User: How can a nanobody grip a site where exposed strand backbone and hydrophobic side chains lie among charged residues? The target is a DUF3846 domain-containing protein from Betaproteobacteria.

Target sequence: MLATILYPGGKAESQELPDDEGQRLRLLQDLVGGHLEVVPVPGAQYLVAWEGAKGTTHVVNKAATAMAREAESIPPSDYLAGTVLVVPQGALR

Starting nanobody: QLQLVESGGGLVQAGGSMRLSCAASRNIVDYETGWHRQAPGKQRELVAKIYRGSTEYADSVKGRFTISRDNTKNTVYLQMNSLKVEDTAVYYCAALDEYYKIRYWGQGTQVTVSS

Co-folded model of the target and the binder:
């Protein structure tokens, strides 16, 4: 099961997710920096971000924001910040 | 996995009423569920939430809005009465998994209150 890591600077990389649900959740939390905020996107996927990123991290994630706006999962005036993950919806409980 | 689909939004005259629904793709008994809204140029704000029968409301909607939940239908409702132009916003359903601390959002439904 693969996730894509979208860094704020525009770089992306693939991440293999553990089969164990507990280990997978901990990895996702470590990658984004905290508790998860989740919005749906096409292809049975989620964008996964740290729910505190906008309060403490200032770096807009342009690629993730564009995906969320195209999906109409956030208003045009909203954005995603920090490291954002693209995961299959089956990766979350 | 949890998907949330909002419905019931639209255009309504000030002083009118509207009921929003949020259908969840699975049982939501263990979730804190609620409604947030975002008006143009403003940050998303909590409107109302419900968890195990306990409810909370933003001060701006107390006495006018009522949140309720039917766990047998996996559906959360927001009854909005005495609507004002300032209630105009996109309304989002949210569900928080309290155990894993994962917050799921729907895609929203537009509510427009005309004078």
């Amino acid at each position: 099961m693969l996730a894509t890591i979208l860094y704020p600077g525009g770089k992306a990389e693939s991440q293999e997710l553990p089969d164990d649900e507990g280990q997978r959740l901990r990895l996702l939390q470590d990658l984004v920096g905290g508790h998860l905020e989740v919005v749906p996107v096409p292809g049975a996927q989620y964008l996964v971000a740290w729910e505190g990123a906008k309060g403490t991290t200032h770096v807009v994630n342009k690629a993730a924001t564009a995906m969320a706006r195209e999906a109409e999962s956030i208003p045009p005036s909203d954005y995603l910040a920090g490291t954002v993950l693209v995961v299959p919806q089956g990766a979350l409980r | 996995q949890l998907q949330l689909v909002e419905s019931g939004g639209g255009l309504v005259q000030a002083g009118g009423s509207m009921r929003l629904s949020c259908a969840a793709s699975r049982n939501i008994v263990d979730y804190e569920t609620g409604w947030h809204r975002q008006a143009p140029g403003k940050q998303r704000e909590l409107v109302a939430k419900i968890y195990r029968g306990s409810t909370e409301y933003a001060d701006s909607v107390k006495g006018r809005f009522t949140i309720s939940r039917d766990n047998t239908k996996n559906t959360v409702y927001l009854q909005m009465n005495s609507l004002k132009v300032e209630d105009t916003a996109v309304y989002y359903c949210a569900a928080l998994d309290e155990y894993y601390k994962i917050r799921y959002w729907g895609q929203g439904t537009q509510v427009t209150v005309s004078s």

Expert: It has to satisfy that backbone while fitting the side chains around it. In the starting model, binder Arg103 and Trp105 form backbone hydrogen bonds with the target strand carrying Leu36 and Val38, with CDR3 and framework contacts on either side. Numbering is sequential along each chain. All structures and effects here come from computation, not experiment.

User: What happens with tyrosine 100 to phenylalanine and tyrosine 104 to histidine, in the binder's CDR3?

Expert: Tyr100 rests against target Leu25 and Arg93, and Tyr104 against target Val38 and Tyr46. Predicted binding is reduced. No reliable pose emerges, so contacts cannot explain the loss.

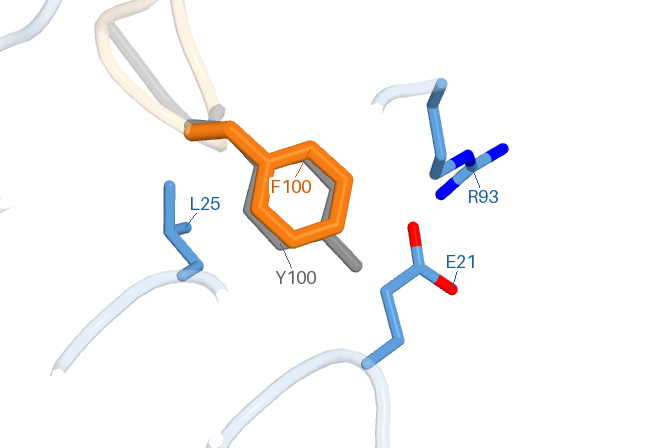
Tyrosine 100 to phenylalanine, with the old side chain gray, the new one orange, and target Glu21, Leu25 and Arg93 blue. Here and below, any dashes link polar atoms that lie close in one sampled model; a bond that most other predictions lack is treated as absent in the text.

User: And tyrosine 100 to phenylalanine with arginine 103 to isoleucine?

Expert: Besides pairing with the strand, Arg103 in CDR3 forms a salt bridge with target Glu51. The variant is predicted to bind worse. Its placement is uncertain, though isoleucine cannot supply that charge.

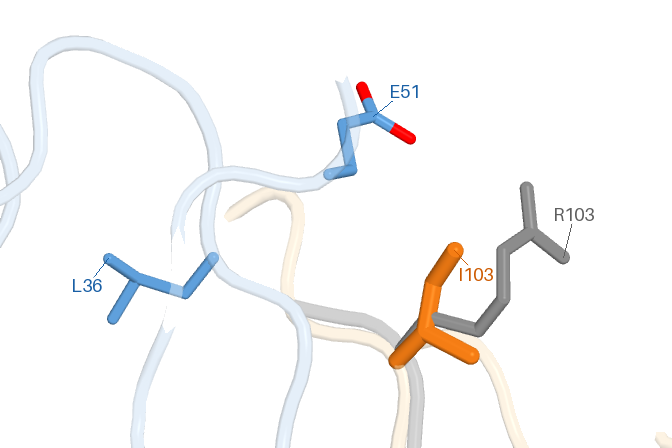
Arginine 103 to isoleucine, with target Leu36 and Glu51.

User: What about lysine 101 to tryptophan with arginine 103 to isoleucine?

Expert: Lys101, also in CDR3, lies against target His35, while Arg103 reaches target Glu51. Predicted affinity decreases. There is no dependable pose, but removing two positive charges near an acidic residue may contribute.

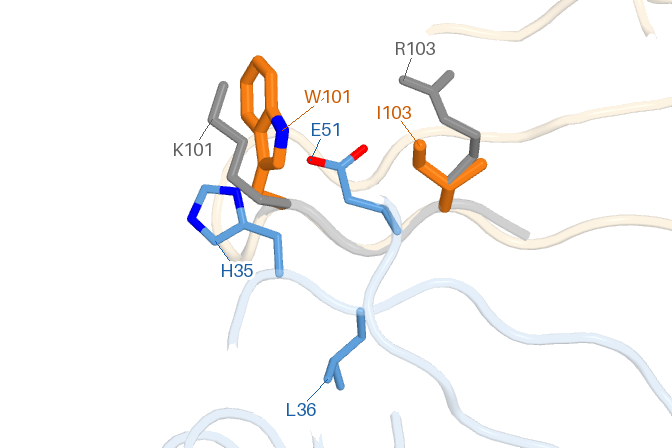
Lysine 101 to tryptophan and arginine 103 to isoleucine, with target His35, Leu36 and Glu51.

User: Aspartate 97 to asparagine with isoleucine 102 to valine?

Expert: Within CDR3, Asp97 forms a salt bridge with target Arg93, and Ile102 meets target Leu25 and Leu36. The pair is predicted to be damaging. Losing the charge is a possible cause, though the binding geometry is unresolved.

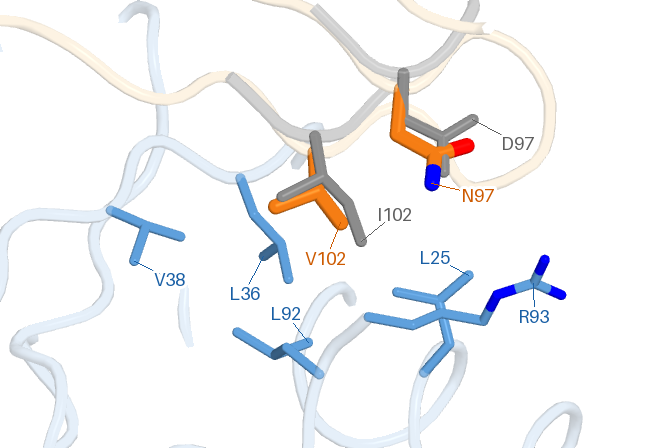
Aspartate 97 to asparagine and isoleucine 102 to valine, with target Leu25, Leu36 and Arg93.

User: How about tyrosine 100 to glutamine and lysine 101 to asparagine?

Expert: The original pair covers target Leu25, Arg93 and His35. Predicted binding is reduced, with no trustworthy structure to show why.

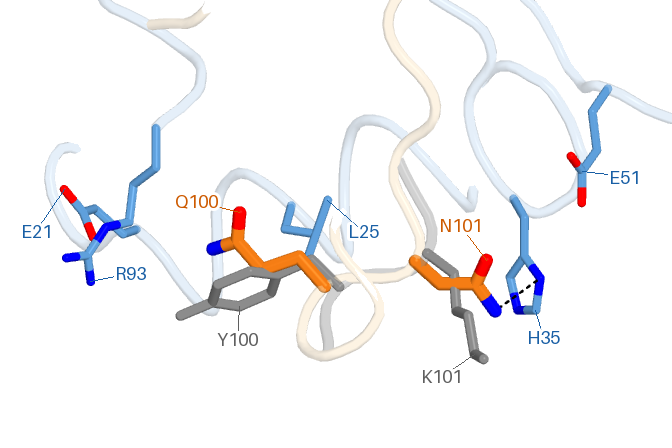
Tyrosine 100 to glutamine and lysine 101 to asparagine, with target Leu25, His35 and Arg93.

User: And aspartate 97 to isoleucine with isoleucine 102 to valine?

Expert: Again, Asp97 pairs with target Arg93 and Ile102 touches the target's two leucines. This variant is predicted to bind worse and cannot be placed reliably. The missing charge may matter, but neither change is tested alone.

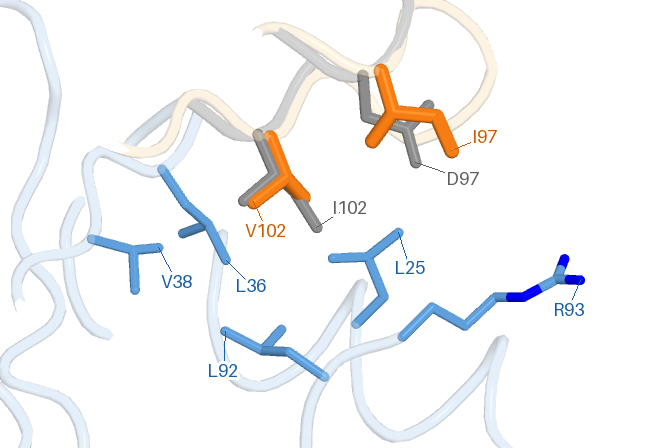
Aspartate 97 to isoleucine and isoleucine 102 to valine, with target Leu25, Leu36 and Arg93.

User: What of valine 29 to asparagine and tyrosine 100 to serine?

Expert: Val29, in CDR1, has no consistent target contact, while Tyr100 leans on target Leu25 and Arg93. Predicted affinity increases greatly, and this variant replaces the starting design as the template. Asn29 also lacks a lasting contact, Ser100 only grazes target Leu25 and Gln29, and binder Ile102 gains contact with target Val38. A smaller residue may let CDR3 settle against the strand, although Asn29 could contribute indirectly.

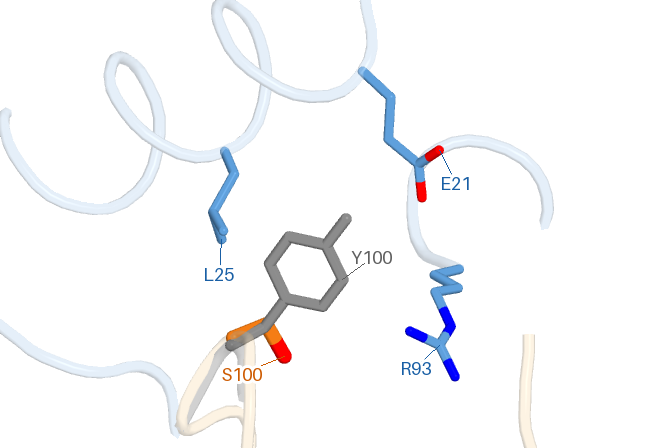
Tyrosine 100 to serine, with target Glu21, Leu25 and Arg93.

User: On that template, what about isoleucine 102 to methionine and arginine 103 to threonine?

Expert: Ile102 now nestles among target Leu25, Leu36, Val38 and Leu92, and Arg103 holds the strand and target Glu51. Predicted binding is sharply reduced, with no reliable pose. Both hydrophobic fit and charge pairing may suffer.

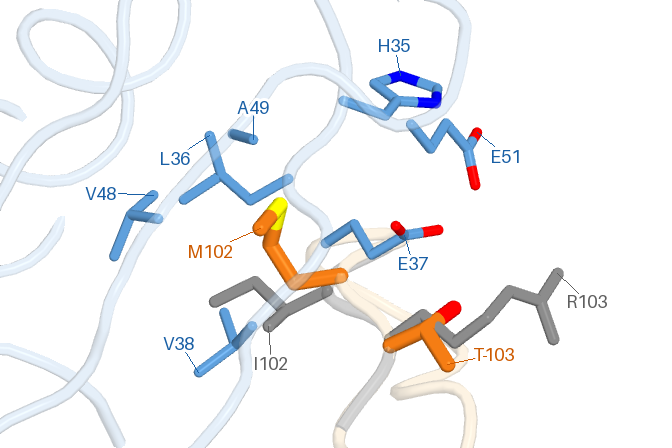
Isoleucine 102 to methionine and arginine 103 to threonine, laid onto the template's pose, with target Leu36, Val38 and Glu51.

User: Aspartate 97 to glutamine with lysine 101 to leucine?

Expert: In this template Asp97 only brushes target Arg93, and Lys101 still meets target His35. The variant is predicted to bind much worse. Leu101 keeps the histidine contact, but Gln97 has no steady partner and binder Gln1 loses its backbone bond to target Arg93. The charges may help position the binder.

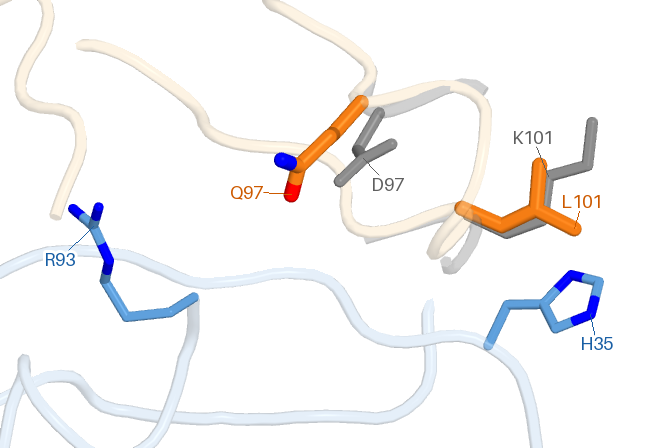
Aspartate 97 to glutamine and lysine 101 to leucine, with target His35 and Arg93.

User: And lysine 101 to serine with arginine 103 to phenylalanine?

Expert: The old side chains engage target His35 and Glu51, respectively. Predicted affinity decreases steeply. The pose is uncertain, but once more two positive charges are gone, which may be the cost.

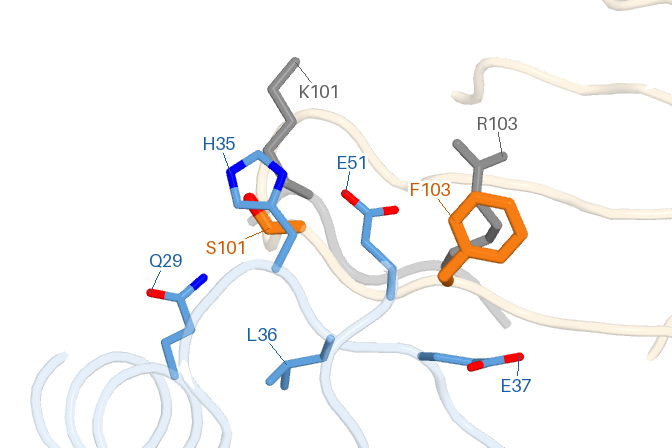
Lysine 101 to serine and arginine 103 to phenylalanine, with target His35, Glu37 and Glu51.

User: What about arginine 26 to glutamate and arginine 103 to lysine?

Expert: Binder Arg26, in CDR1, hydrogen-bonds to the backbone of target Arg93 despite their like charges, and Arg103 pairs with target Glu51. Predicted binding is reduced. Glu26 gains a salt bridge to target Arg93, and Lys103 keeps the strand bonds but not the Glu51 bridge. Binder Gln1 also loses backbone bonds to target Leu92 and Arg93. These losses seem to outweigh the new charge pair.

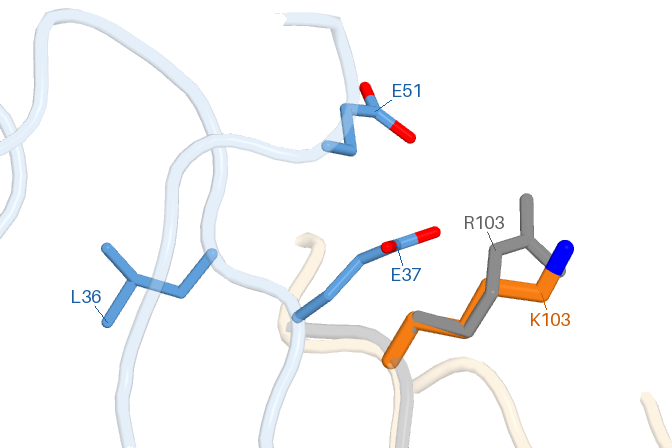
Arginine 103 to lysine, with target Leu36, Glu37 and Glu51.

User: Aspartate 97 to tryptophan with serine 100 to tryptophan?

Expert: Asp97 lightly touches target Arg93, and Ser100 skims target Leu25 and Gln29. The pair is predicted to be very damaging. Trp97 contacts target Leu25 and Arg93, while Trp100 meets the target's Gly22, Leu25, Arg26 and Gln29. Despite further gains elsewhere, binder Ile102 loses target Val38 and binder Trp105 loses target Glu37. The bulky rings may lever the binder out of its fit along the strand.

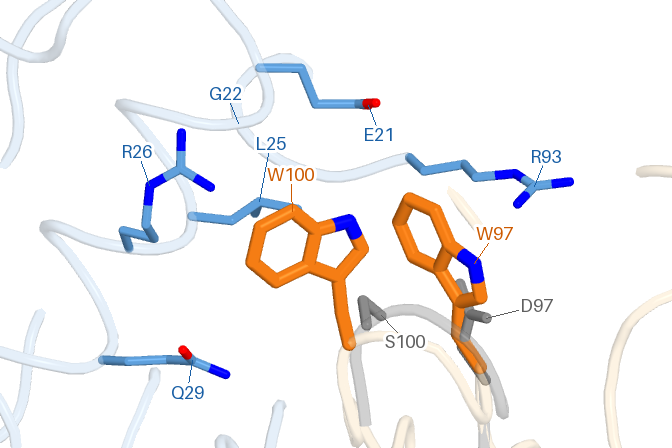
Aspartate 97 and serine 100 each to tryptophan, with target Gly22, Leu25, Arg26, Gln29 and Arg93.

User: How about arginine 26 to lysine and arginine 103 to tyrosine?

Expert: Binder Arg26 bonds to the backbone of target Arg93, and Arg103 to the strand and target Glu51. The variant is predicted to bind far worse. It has no dependable pose, though the result fits a preference for arginine at 103.

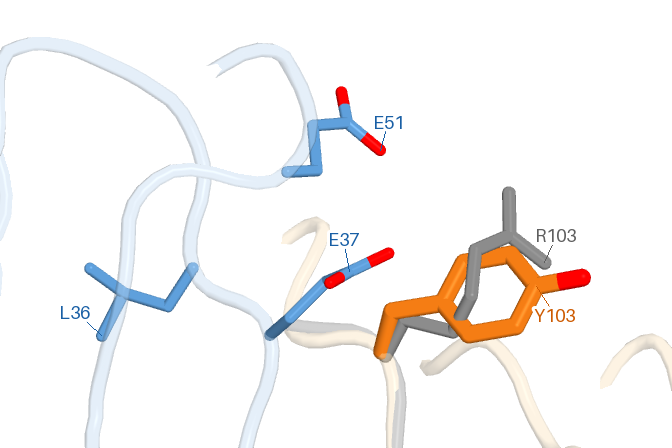
Arginine 103 to tyrosine, with target Leu36, Glu37 and Glu51.

User: Lysine 101 to glycine with isoleucine 102 to methionine?

Expert: Lys101 touches target His35, and Ile102 the hydrophobic patch around target Leu36. Predicted affinity decreases greatly. With the geometry unresolved, a looser loop or a poorly fitting methionine is only a guess.

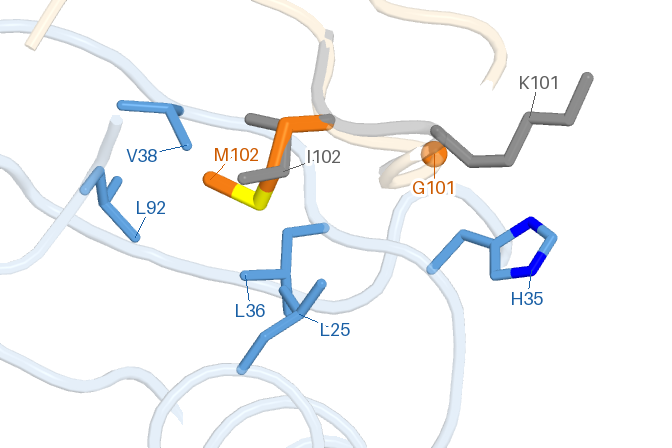
Lysine 101 to glycine and isoleucine 102 to methionine, laid onto the template's pose, with target His35, Leu36 and Val38.

User: And serine 100 to tyrosine with tyrosine 104 to phenylalanine?

Expert: Ser100 grazes target Leu25 and Gln29, and Tyr104 lies on target Val38 and Tyr46. Predicted binding is strongly reduced. Phe104 keeps both contacts, and Tyr100 meets target Leu25 and hydrogen-bonds to target Arg93. However, binder Ile102 loses target Val38, and binder Gln1 loses its backbone bonds to target Leu92 and Arg93. This again suggests that bulk at 100 disturbs the fit elsewhere.

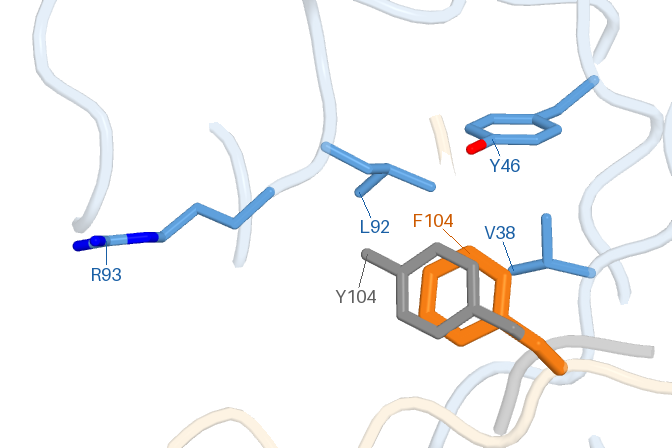
Tyrosine 104 to phenylalanine, with target Val38, Tyr46, Leu92 and Arg93.

User: What about isoleucine 102 to valine and tyrosine 104 to tryptophan?

Expert: Ile102 contacts target Leu25, Leu36, Val38 and Leu92, and Tyr104 target Val38 and Tyr46. Predicted binding is improved, making this the template. Val102 retains only Leu36, while Trp104 spans Val38, Tyr46 and Leu92, so the larger ring plausibly covers what valine vacates. In the framework, binder Gln38 takes over target Pro75 and Asp78 from binder Tyr92 and Arg44, and binder Gln1 loses its bond to target Arg93.

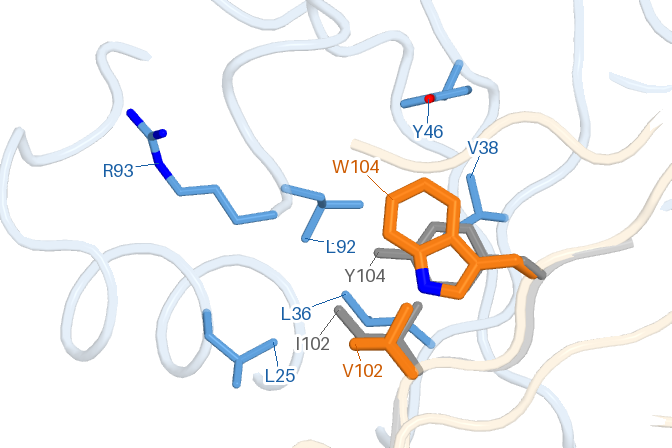
Isoleucine 102 to valine and tyrosine 104 to tryptophan, with target Leu36, Val38, Tyr46 and Leu92.

User: Arginine 26 to tyrosine with tryptophan 104 to alanine?

Expert: Binder Arg26 bonds to the backbone of target Arg93, and Trp104 covers target Val38, Tyr46 and Leu92. The changes are predicted to be severely damaging. No reliable pose results, but alanine is probably too small for that surface.

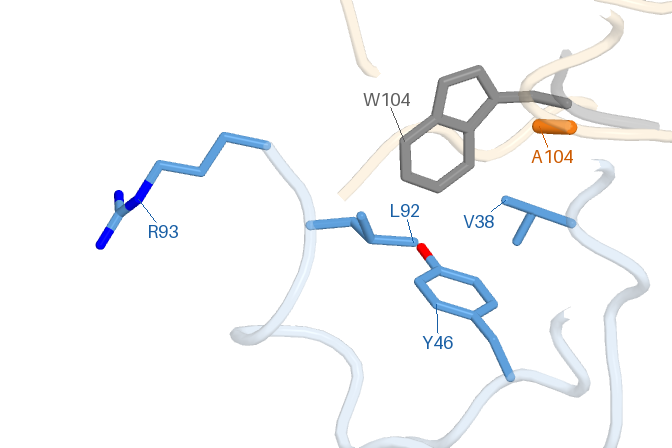
Tryptophan 104 to alanine, laid onto the template's pose, with target Val38, Tyr46 and Leu92.

User: And tyrosine 51 to arginine with tyrosine 99 to arginine?

Expert: Neither Tyr51 in CDR2 nor Tyr99 in CDR3 touches the target consistently. The pair is predicted to be advantageous and joins the template. Arg51 has no steady contact, Arg99 sits near the like charge of target Arg93, and binder Trp104 gains contact with that same arginine. These contacts do not clearly explain the gain.

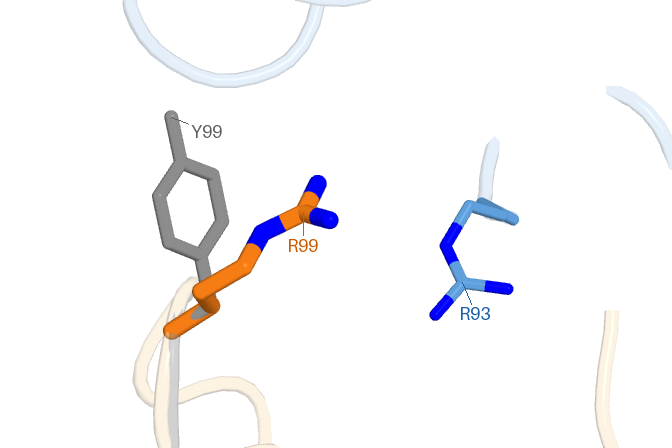
Tyrosine 99 to arginine, with target Arg93.

User: What about arginine 26 to asparagine and tyrosine 31 to tryptophan?

Expert: In CDR1, Arg26 bonds to the backbone of target Arg93, a residue that Tyr31 just brushes. Predicted affinity decreases, so the template stays. Neither new residue holds a target contact, and the lost hydrogen bond may outweigh any relief from charge repulsion.

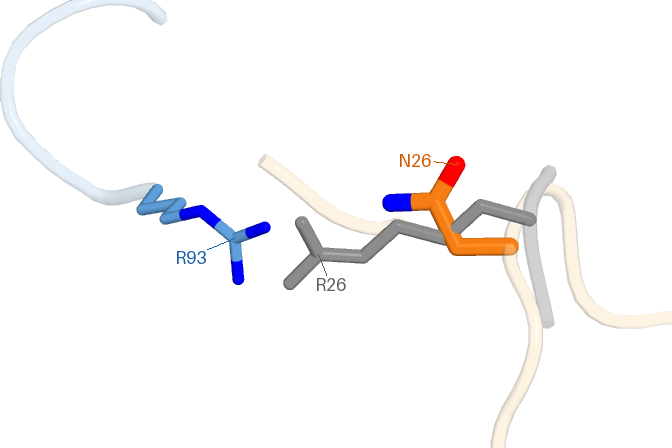
Arginine 26 to asparagine, with target Arg93.

User: Which design is best overall?

Expert: The one carrying Asn29, Arg51, Arg99, Ser100, Val102 and Trp104. It is predicted to bind far better than the start, with a confidently modelled interface.

Its sequence: QLQLVESGGGLVQAGGSMRLSCAASRNINDYETGWHRQAPGKQRELVAKIRRGSTEYADSVKGRFTISRDNTKNTVYLQMNSLKVEDTAVYYCAALDERSKVRWWGQGTQVTVSS

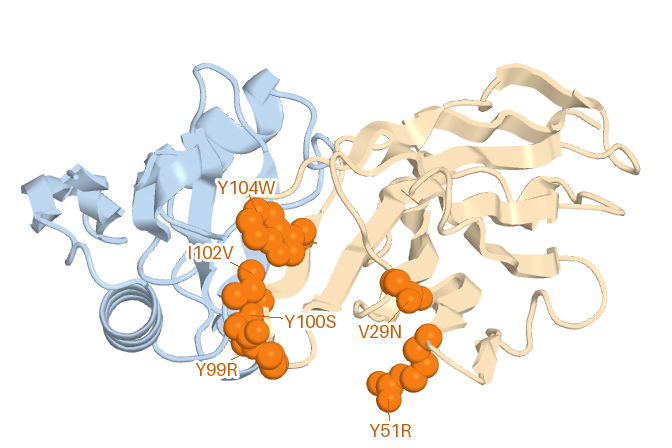
The whole final complex, with the target pale blue, the binder pale orange and side chains that differ from the start as orange spheres.

User: What does this target want from a binder?

Expert: The predictions favor backbone pairing from binder positions 103 and 105 to target Leu36 and Val38. Beside it, they favor a branched hydrophobic residue at 102, a large aromatic at 104 over target Val38, Tyr46 and Leu92, and a small residue at 100. They also favor keeping binder Lys101 against target His35, binder Arg26 at the backbone of target Arg93, and binder Arg103, although its salt bridge is absent from the final model. Framework glutamines at 1, 3 and 38 extend the interface.

Changes come in pairs, so each preference is an inference. With that limit, the predictions argue against bulk at 100, methionine at 102, a small residue at 104 and replacing binder Asp97, and against adding peripheral contacts at the expense of the fit along the target strand.